The target is a MarR family protein from Lactobacillales, with the sequence: MNNQEKQSEELFFLLKNLSNQMNLCFEKRTECSLTRYEIMHILAKKERVLQGDLQRALKIDPAAVTRHLKKLEEEKCIVRERNSQNNREVYVQITPIGLTRMQACQSKTVDTLEQVYQGITNEQRKELTGIVEKISQNISTIN

The starting design is a 73-residue minibinder: SVEEAFEKILEESEDSGQSEELRQLAKELLEAKNGSNEAILEIYEKFEEKHPNLTSKQRRVAMRLAKAVFFHQ

Co-folded model of the target and the binder:
């Protein structure tokens, strides 16, 4: 493996580790799971969402999505309803309890993100966003 | 506006079994539109408690009405 290949592999591990750090930091600071917070944000924008569409949006393993939804359902933050006309489809909708939970987390989120991005300019954040989106798009086309 | 969103929600839901209960809920939510989100949650929870036998469609409409007020600010 040449040096460019080693650097590419190291960057890939760095991004994986950064994702883990972001989840742990967010949960510690806000007392909210980052993934479940993202789920509630997606659901807040629409009347209801297919569970499959959540899986595609979150880009995590389907079993993990199911576990997060079960936790939210146990906390009464969402309801799930199987489509009577297609038993393989499950609709998910955020409840008023879930909306309240999400909003309560939001003020701590703003403070946390200011600290996470400290020292990184808005221009740098835009450039990073584009780079990350390109990587994500490339990964999606592999499979 | 919240008023326009409510009319659209109720109109789109005509075939889902619109009821006087949903219209009363909409009225209470509208009167609380400038209040806290905790007040909105309380109105919604009292509605569910008072009407334990709502159909799935009626419950979806009730949740849409409450959501519309949550994002009024």

The site comprises target residues Ala44, Pro96, Ile97, Leu99, Thr100 and Gln103 in helices, Val79, Glu81, Gln93 and Ile94 in strands, and Glu47, Arg48 and Thr95 in loops. All structures and binding outcomes here are computed predictions, not laboratory measurements. Replacements are always in the binder, and each round starts from the best design so far, called the parent.

Round 1 makes Arg59Ile and Phe71Leu in helix 4. The starting design cannot be placed reliably on the target, so neither original residue has assignable contacts. The variant is predicted to bind about as well as the parent, which is retained. It also lacks a reliable placement, leaving no contacts to interpret.

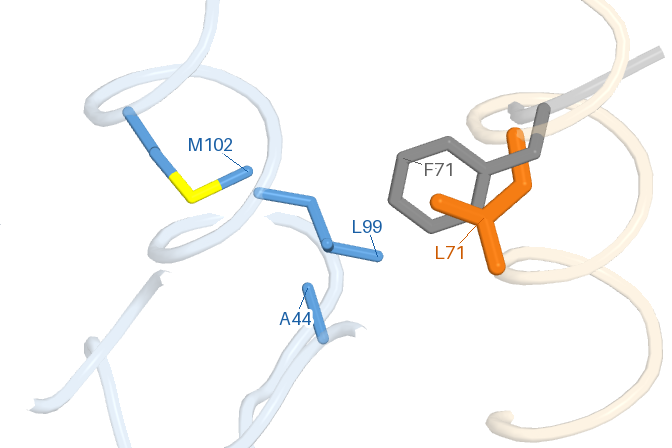
Phe71Leu is shown with target Ala44, Leu99 and Met102, the old side chain in gray, the new in orange and target residues in blue. These views use one predicted model apiece and draw its polar contacts as dashes; the description keeps to bonds found in a majority of the models.

Round 2 combines Asn37Lys in helix 3 with Phe70Ile in helix 4, again with no defined prior contacts. The pair makes a far better predicted binder, which becomes the parent. In the now well-defined complex, Lys37 lies against target Thr100 and hydrogen-bonds to target Gln103, while Ile70 meets target Pro96 and Leu99. Lysine's reach and isoleucine's compact hydrophobic shape may suit this helical surface, but their contributions are not separated here.

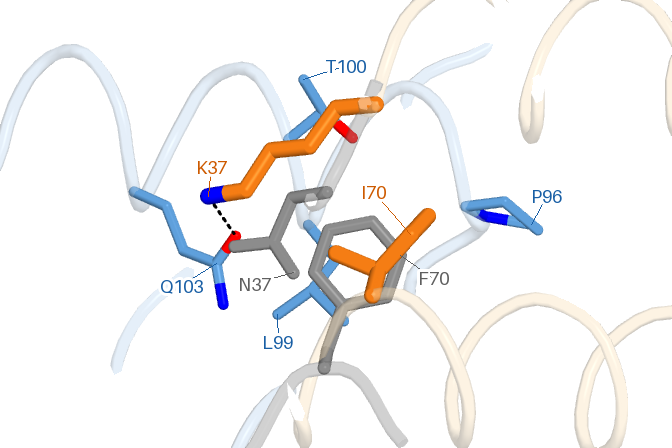
Phe70Ile and Asn37Lys are shown with target Pro96, Leu99, Thr100 and Gln103.

Round 3 makes Lys37Asn and Ala39Glu in helix 3. Lys37 contacts target Thr100 and Gln103, whereas Ala39 has no lasting partner. The modelled interaction is essentially undisturbed, and the parent stays. Asn37 only grazes those residues, and Glu39 engages nothing. Since Lys37 appears dispensable, Ile70 probably supplies most of the preceding gain.

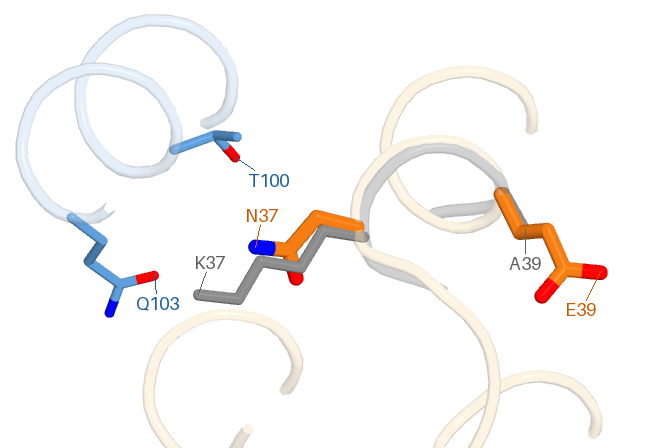
Lys37Asn and Ala39Glu are shown with target Thr100 and Gln103.

Round 4 pairs Leu41Met in helix 3 with Lys67His in helix 4. Leu41 covers target Pro96, Ile97 and Thr100. Lys67 hydrogen-bonds to the target's Ile94 backbone and runs along its Ile94, Thr95, Pro96 and Leu99. The variant is computed to bind far less favorably than the parent and is discarded. It no longer has a reliable placement. Histidine may be too short to substitute for lysine, although Met41 could share responsibility.

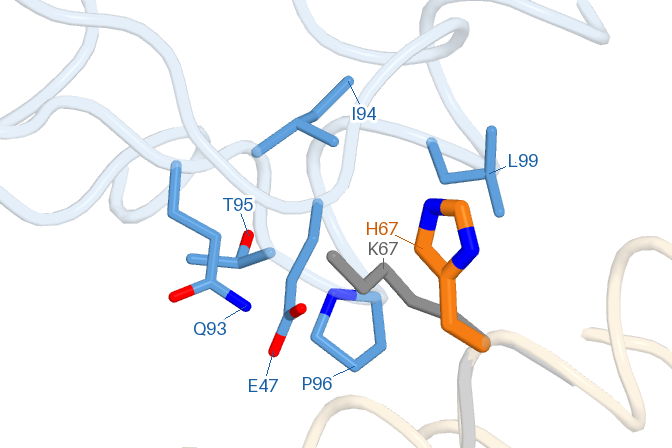
Lys67His is overlaid on the parent's pose, with target Glu47, Gln93, Ile94, Thr95, Pro96 and Leu99.

Round 5 makes Glu45Ile in helix 3 and Arg60Tyr in helix 4. Glu45 rests on target Ile97, and Arg60 forms a salt bridge with target Glu81 while close to the like-charged target Arg48. If tested, the variant is expected to fall far behind the parent. Ile45 scarcely reaches target Ile97, Tyr60 lies against target Gln93, and Lys37 leaves target Thr100. The new aromatic contact apparently cannot offset the lost packing and charge pairing.

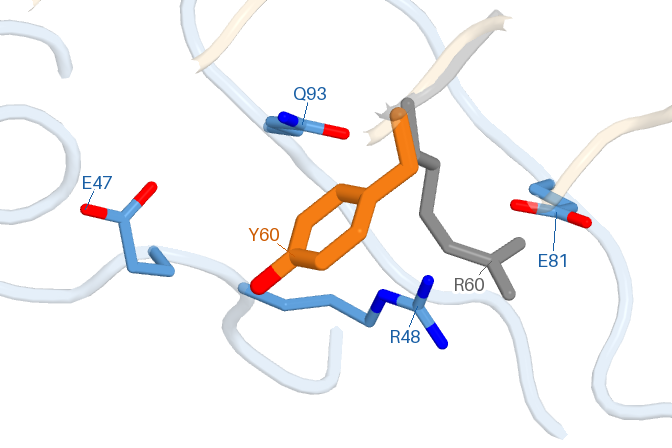
Arg60Tyr is shown with target Glu47, Arg48, Glu81 and Gln93.

Round 6 alters the binder by Leu41Val and Phe71Arg. Leu41 contacts target Pro96, Ile97 and Thr100, while Phe71 merely brushes target Gln103. The predicted grip tightens, and the variant becomes the parent. Val41 keeps target Pro96 and Ile97, Arg71 hydrogen-bonds to the target's Ala44 backbone and leans on its Leu99, and Arg60 gains packing against target Arg48. Arginine plausibly helps by offering both a nonpolar stem and a polar tip, though valine may also contribute.

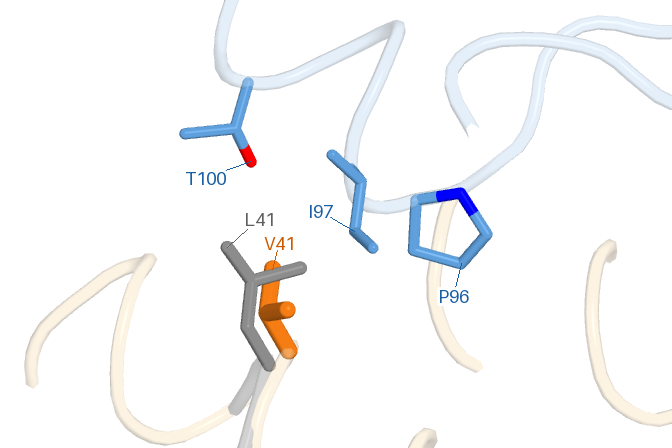
Leu41Val is shown with target Pro96, Ile97 and Thr100.

Round 7 makes Glu14Lys in a loop and Ser56Asp in helix 4. Glu14 has no persistent target contact, and Ser56 hydrogen-bonds to target Glu81. Predicted binding is little different from that of the parent, which stays. Lys14 finds no partner, while Asp56 sits against target Glu81. The contacts do not explain why trading a hydrogen bond for adjacent negative charges is tolerated.

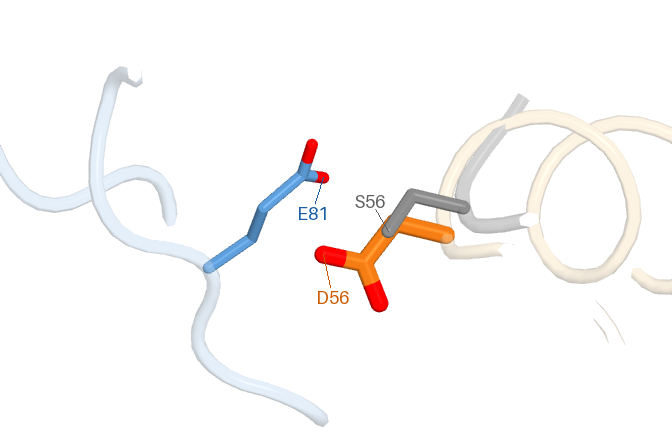
Ser56Asp is shown with target Glu81.

Round 8 combines Lys46Arg, at a helix 3 position without steady contacts, with Ser56Asp, at the serine bonded to target Glu81. The result is a roughly equivalent predicted binder and is not adopted. Arg46 remains unengaged, and Asp56 again abuts target Glu81, suggesting that the serine's hydrogen bond contributes little.

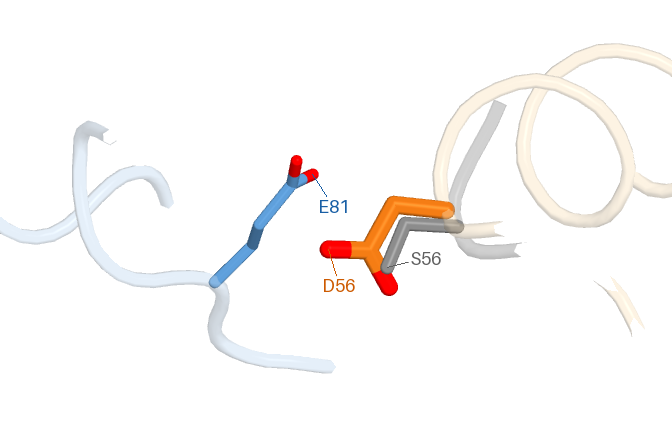
Ser56Asp appears beside target Glu81.

Round 9 makes Tyr44Trp in helix 3 together with Arg60Glu. Tyr44 touches target Pro96, and Arg60 pairs with target Glu81 while pressing against target Arg48. The modelled interaction is reinforced, and both replacements enter the parent. Trp44 spans target Pro96 and Ile97, Glu60 forms a salt bridge with target Arg48, and Lys67 gains one with target Glu47. Either the larger ring's hydrophobic coverage or the rearranged charges could account for the gain.

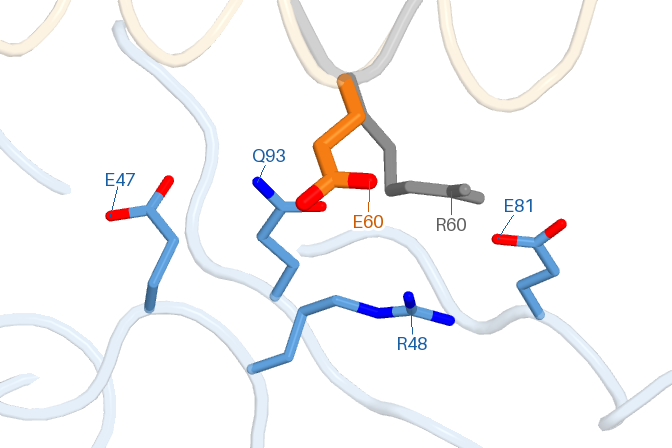
Arg60Glu is shown with target Glu47, Arg48, Glu81 and Gln93.

Round 10 makes Arg64Lys and Ile70Met in helix 4. Arg64 lies against target Glu47 in a salt bridge, and Ile70 sits on target Pro96 and Leu99. In the computed complex, the variant binds far less favorably than the parent. Lys64 only skims target Glu47 and Gln93. Met70 adds target Thr100, but Lys37, Val41 and Lys67 lose target Thr100, Ile97 and Thr95, respectively. Lysine seems unable to reproduce arginine's pairing, and the longer methionine may displace its neighbors.

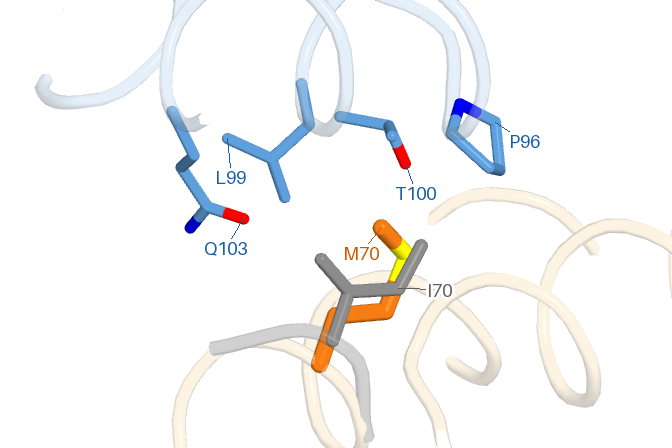
Ile70Met is shown with target Pro96, Leu99, Thr100 and Gln103.

Round 11 pairs Met63Phe with Arg64Glu, also in helix 4. Met63 nestles among target Val79, Gln93, Thr95 and Pro96, and Arg64 bridges to target Glu47. The variant is expected to trail the parent by a wide margin. Phe63 loses target Gln93, Glu64 faces target Glu47, and Lys67 loses its salt bridge. Charge repulsion is a likely cause, possibly compounded by the rigid ring.

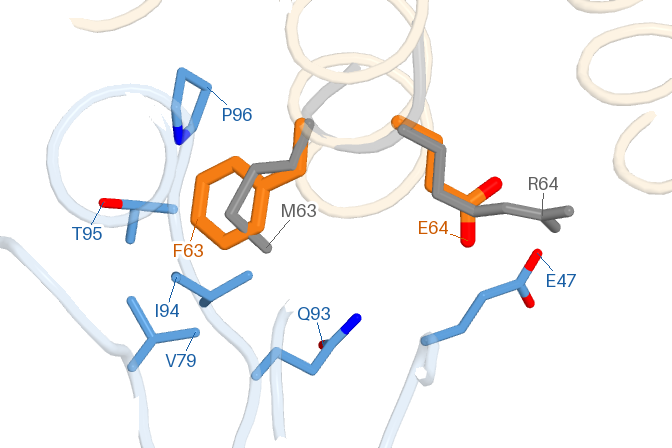
Met63Phe and Arg64Glu are shown with target Glu47, Val79, Gln93, Ile94, Thr95 and Pro96.

Round 12 introduces Ser56Asp and Glu60Arg, replacing the partners of target Glu81 and Arg48, respectively. The predicted grip stays about the same, and the parent is kept. Asp56 adjoins target Glu81, Arg60 bridges to that glutamate beside target Arg48, and Lys67 loses its bridge to target Glu47. Position 60 apparently accepts either charge pairing, which points to Trp44 as the main contributor in round 9.

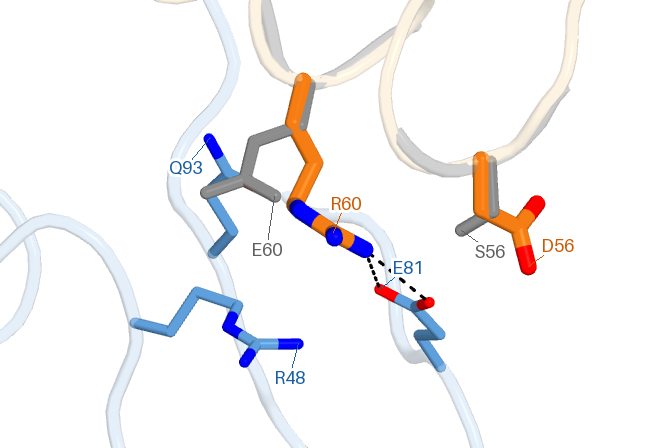
Glu60Arg and Ser56Asp are shown with target Arg48, Glu81 and Gln93.

Round 13 combines Ser13Ala in helix 1 with Trp44Tyr. Ser13 has no stable target contact, whereas Trp44 covers target Pro96 and Ile97. The variant is a weaker predicted binder than the parent. Ala13 stays unengaged and Tyr44 reaches only target Pro96, so reduced hydrophobic coverage is the likelier cause.

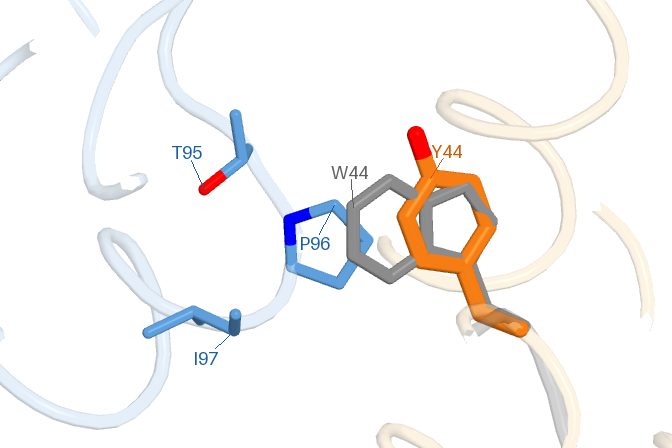
Trp44Tyr is shown with target Thr95, Pro96 and Ile97.

Round 14 makes Glu42Ala, at a helix 3 position lacking a regular partner, and Trp44Tyr, at the ring over target Pro96 and Ile97. Relative to the parent, this gives a poorer predicted binder. Ala42 adds no contact, and Tyr44 again misses target Ile97. The same loss with a different companion replacement strengthens the case for tryptophan.

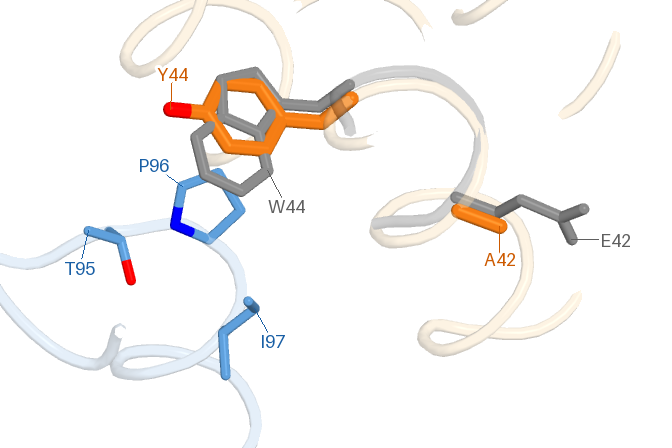
Trp44Tyr and Glu42Ala are shown with target Thr95, Pro96 and Ile97.

Round 15 joins Trp44Tyr to Ser56Asp. Trp44 contacts target Pro96 and Ile97, and Ser56 bonds to target Glu81. The modelled interaction is undermined. Tyr44 retains only target Pro96, and Asp56 brings its charge near target Glu81. Because Asp56 is tolerated in earlier rounds, the smaller ring is probably responsible.

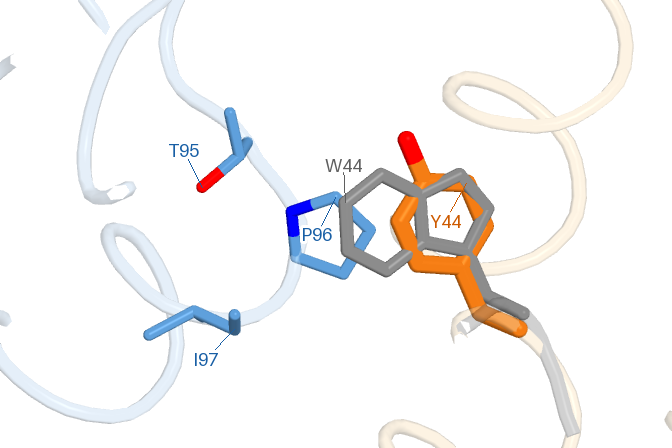
Trp44Tyr appears with target Thr95, Pro96 and Ile97.

Round 16 makes Lys37Pro and Trp44Met. Lys37 engages target Thr100 and Gln103, and Trp44 rests on target Pro96 and Ile97. The variant is computed to bind much less favorably than the parent. Pro37 keeps target Thr100 but loses the hydrogen bond, and Met44 hardly reaches target Pro96. Removing the broad aromatic surface is probably costly, and proline may also disturb helix 3.

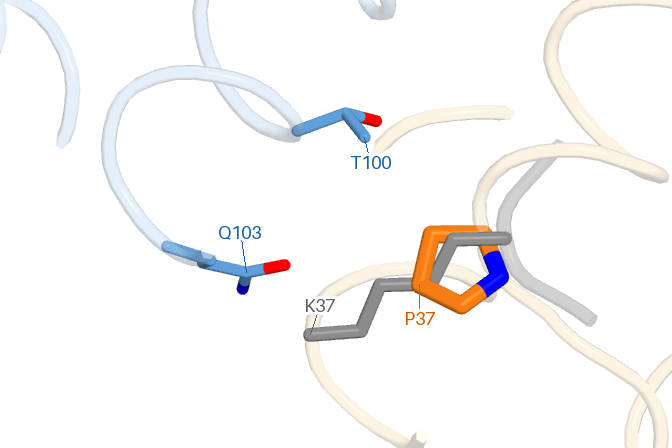
Lys37Pro is shown with target Thr100 and Gln103.

Round 17 applies Lys37Asn and Trp44Tyr to the same two residues, with the same starting contacts. If tested, the variant is expected to come out behind the parent. Asn37 hydrogen-bonds to target Gln103 without packing against target Thr100, and Tyr44 lacks target Ile97. The decline resembles that of the other Trp44Tyr variants, suggesting little added cost from asparagine.

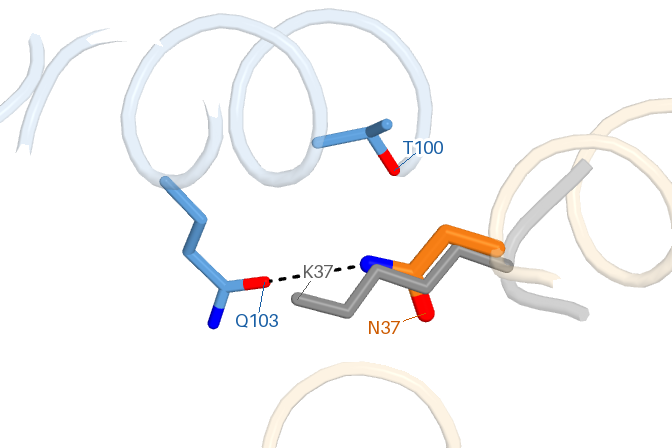
Lys37Asn is shown with target Thr100 and Gln103.

Round 18 introduces Glu60Asp and Lys67Gln. Glu60 pairs with target Arg48, while Lys67 pairs with target Glu47, bonds to the target's Ile94 backbone and lines its Ile94, Thr95, Pro96 and Leu99. The predicted grip loosens greatly. Asp60 hydrogen-bonds to target Gln93 instead, Gln67 keeps only the backbone bond and target Pro96 and Leu99, and Arg64 loses packing against target Glu47. The shorter acid and neutral amide forfeit their positions' salt bridges, a likely source of the decline.

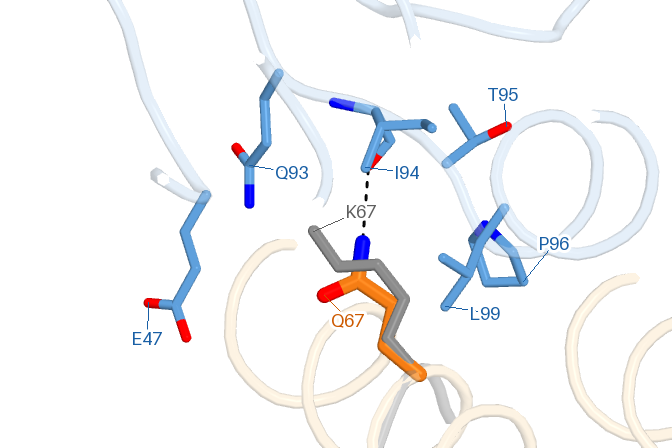
Lys67Gln is shown with target Glu47, Gln93, Ile94, Thr95, Pro96 and Leu99.

Round 19 makes Trp44Phe and Lys67Leu, replacing the ring on target Pro96 and Ile97 and the lysine just described. The variant is predicted to be a far weaker binder than the parent. Phe44 touches only target Pro96. Leu67 meets target Ile94, Pro96 and Leu99 but makes neither polar interaction, and Arg64 again loses packing against target Glu47. Hydrophobic contact alone seems insufficient at position 67, although the smaller ring probably contributes too.

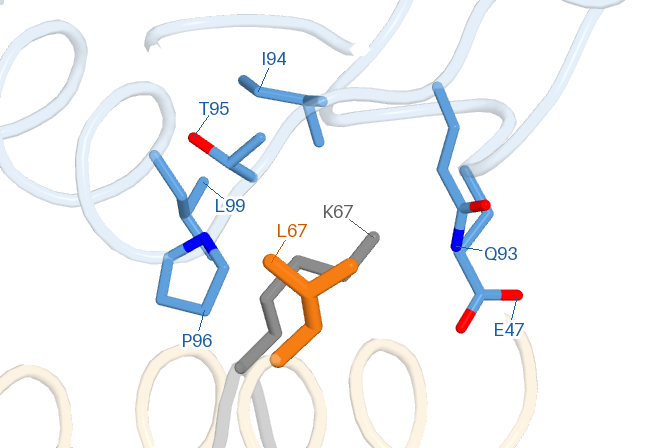
Lys67Leu is shown with target Glu47, Gln93, Ile94, Thr95, Pro96 and Leu99.

The best design overall comes from round 9 and carries Asn37Lys, Leu41Val, Tyr44Trp, Arg60Glu, Phe70Ile and Phe71Arg. It has a confidently modelled interface and is predicted to bind far better than the start. Its sequence is: SVEEAFEKILEESEDSGQSEELRQLAKELLEAKNGSKEAIVEIWEKFEEKHPNLTSKQREVAMRLAKAVIRHQ

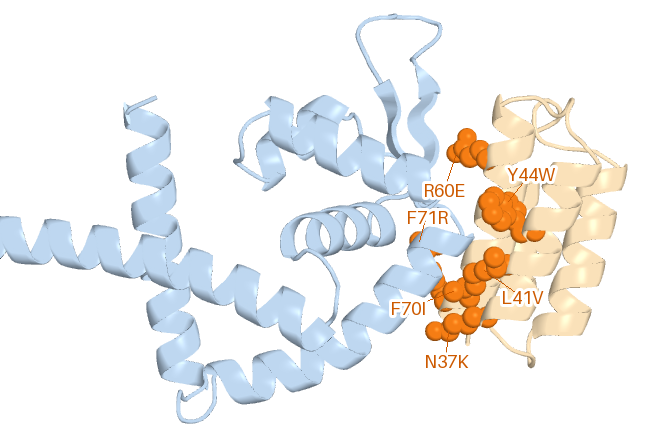
The final complex is shown with the target in pale blue, the binder in pale orange and side chains differing from the start as orange spheres.

For this target, the predictions favor hydrophobic coverage of its Pro96, Ile97 and Leu99 by binder helices 3 and 4. Compact Val41, Ala66 and Ile70 surround the proline, Met63 extends to the target's strands, and tryptophan at position 44 reaches target Ile97 where tyrosine, phenylalanine and methionine do not.

Around this patch, they favor long charged side chains. Arg64, Lys67 and Arg71 all form salt bridges with target Glu47 in the final design, and the latter two also hydrogen-bond to the target backbone. Position 60 accepts glutamate or arginine, each finding an opposite charge, while position 37 tolerates asparagine and position 56 aspartate. The predictions argue most clearly against shrinking Trp44. With less certainty, since each is seen only in a pair, they also disfavor replacing Arg64 or Lys67 and introducing Pro37, Met41, Ile45, Tyr60, Asp60, Phe63 or Met70.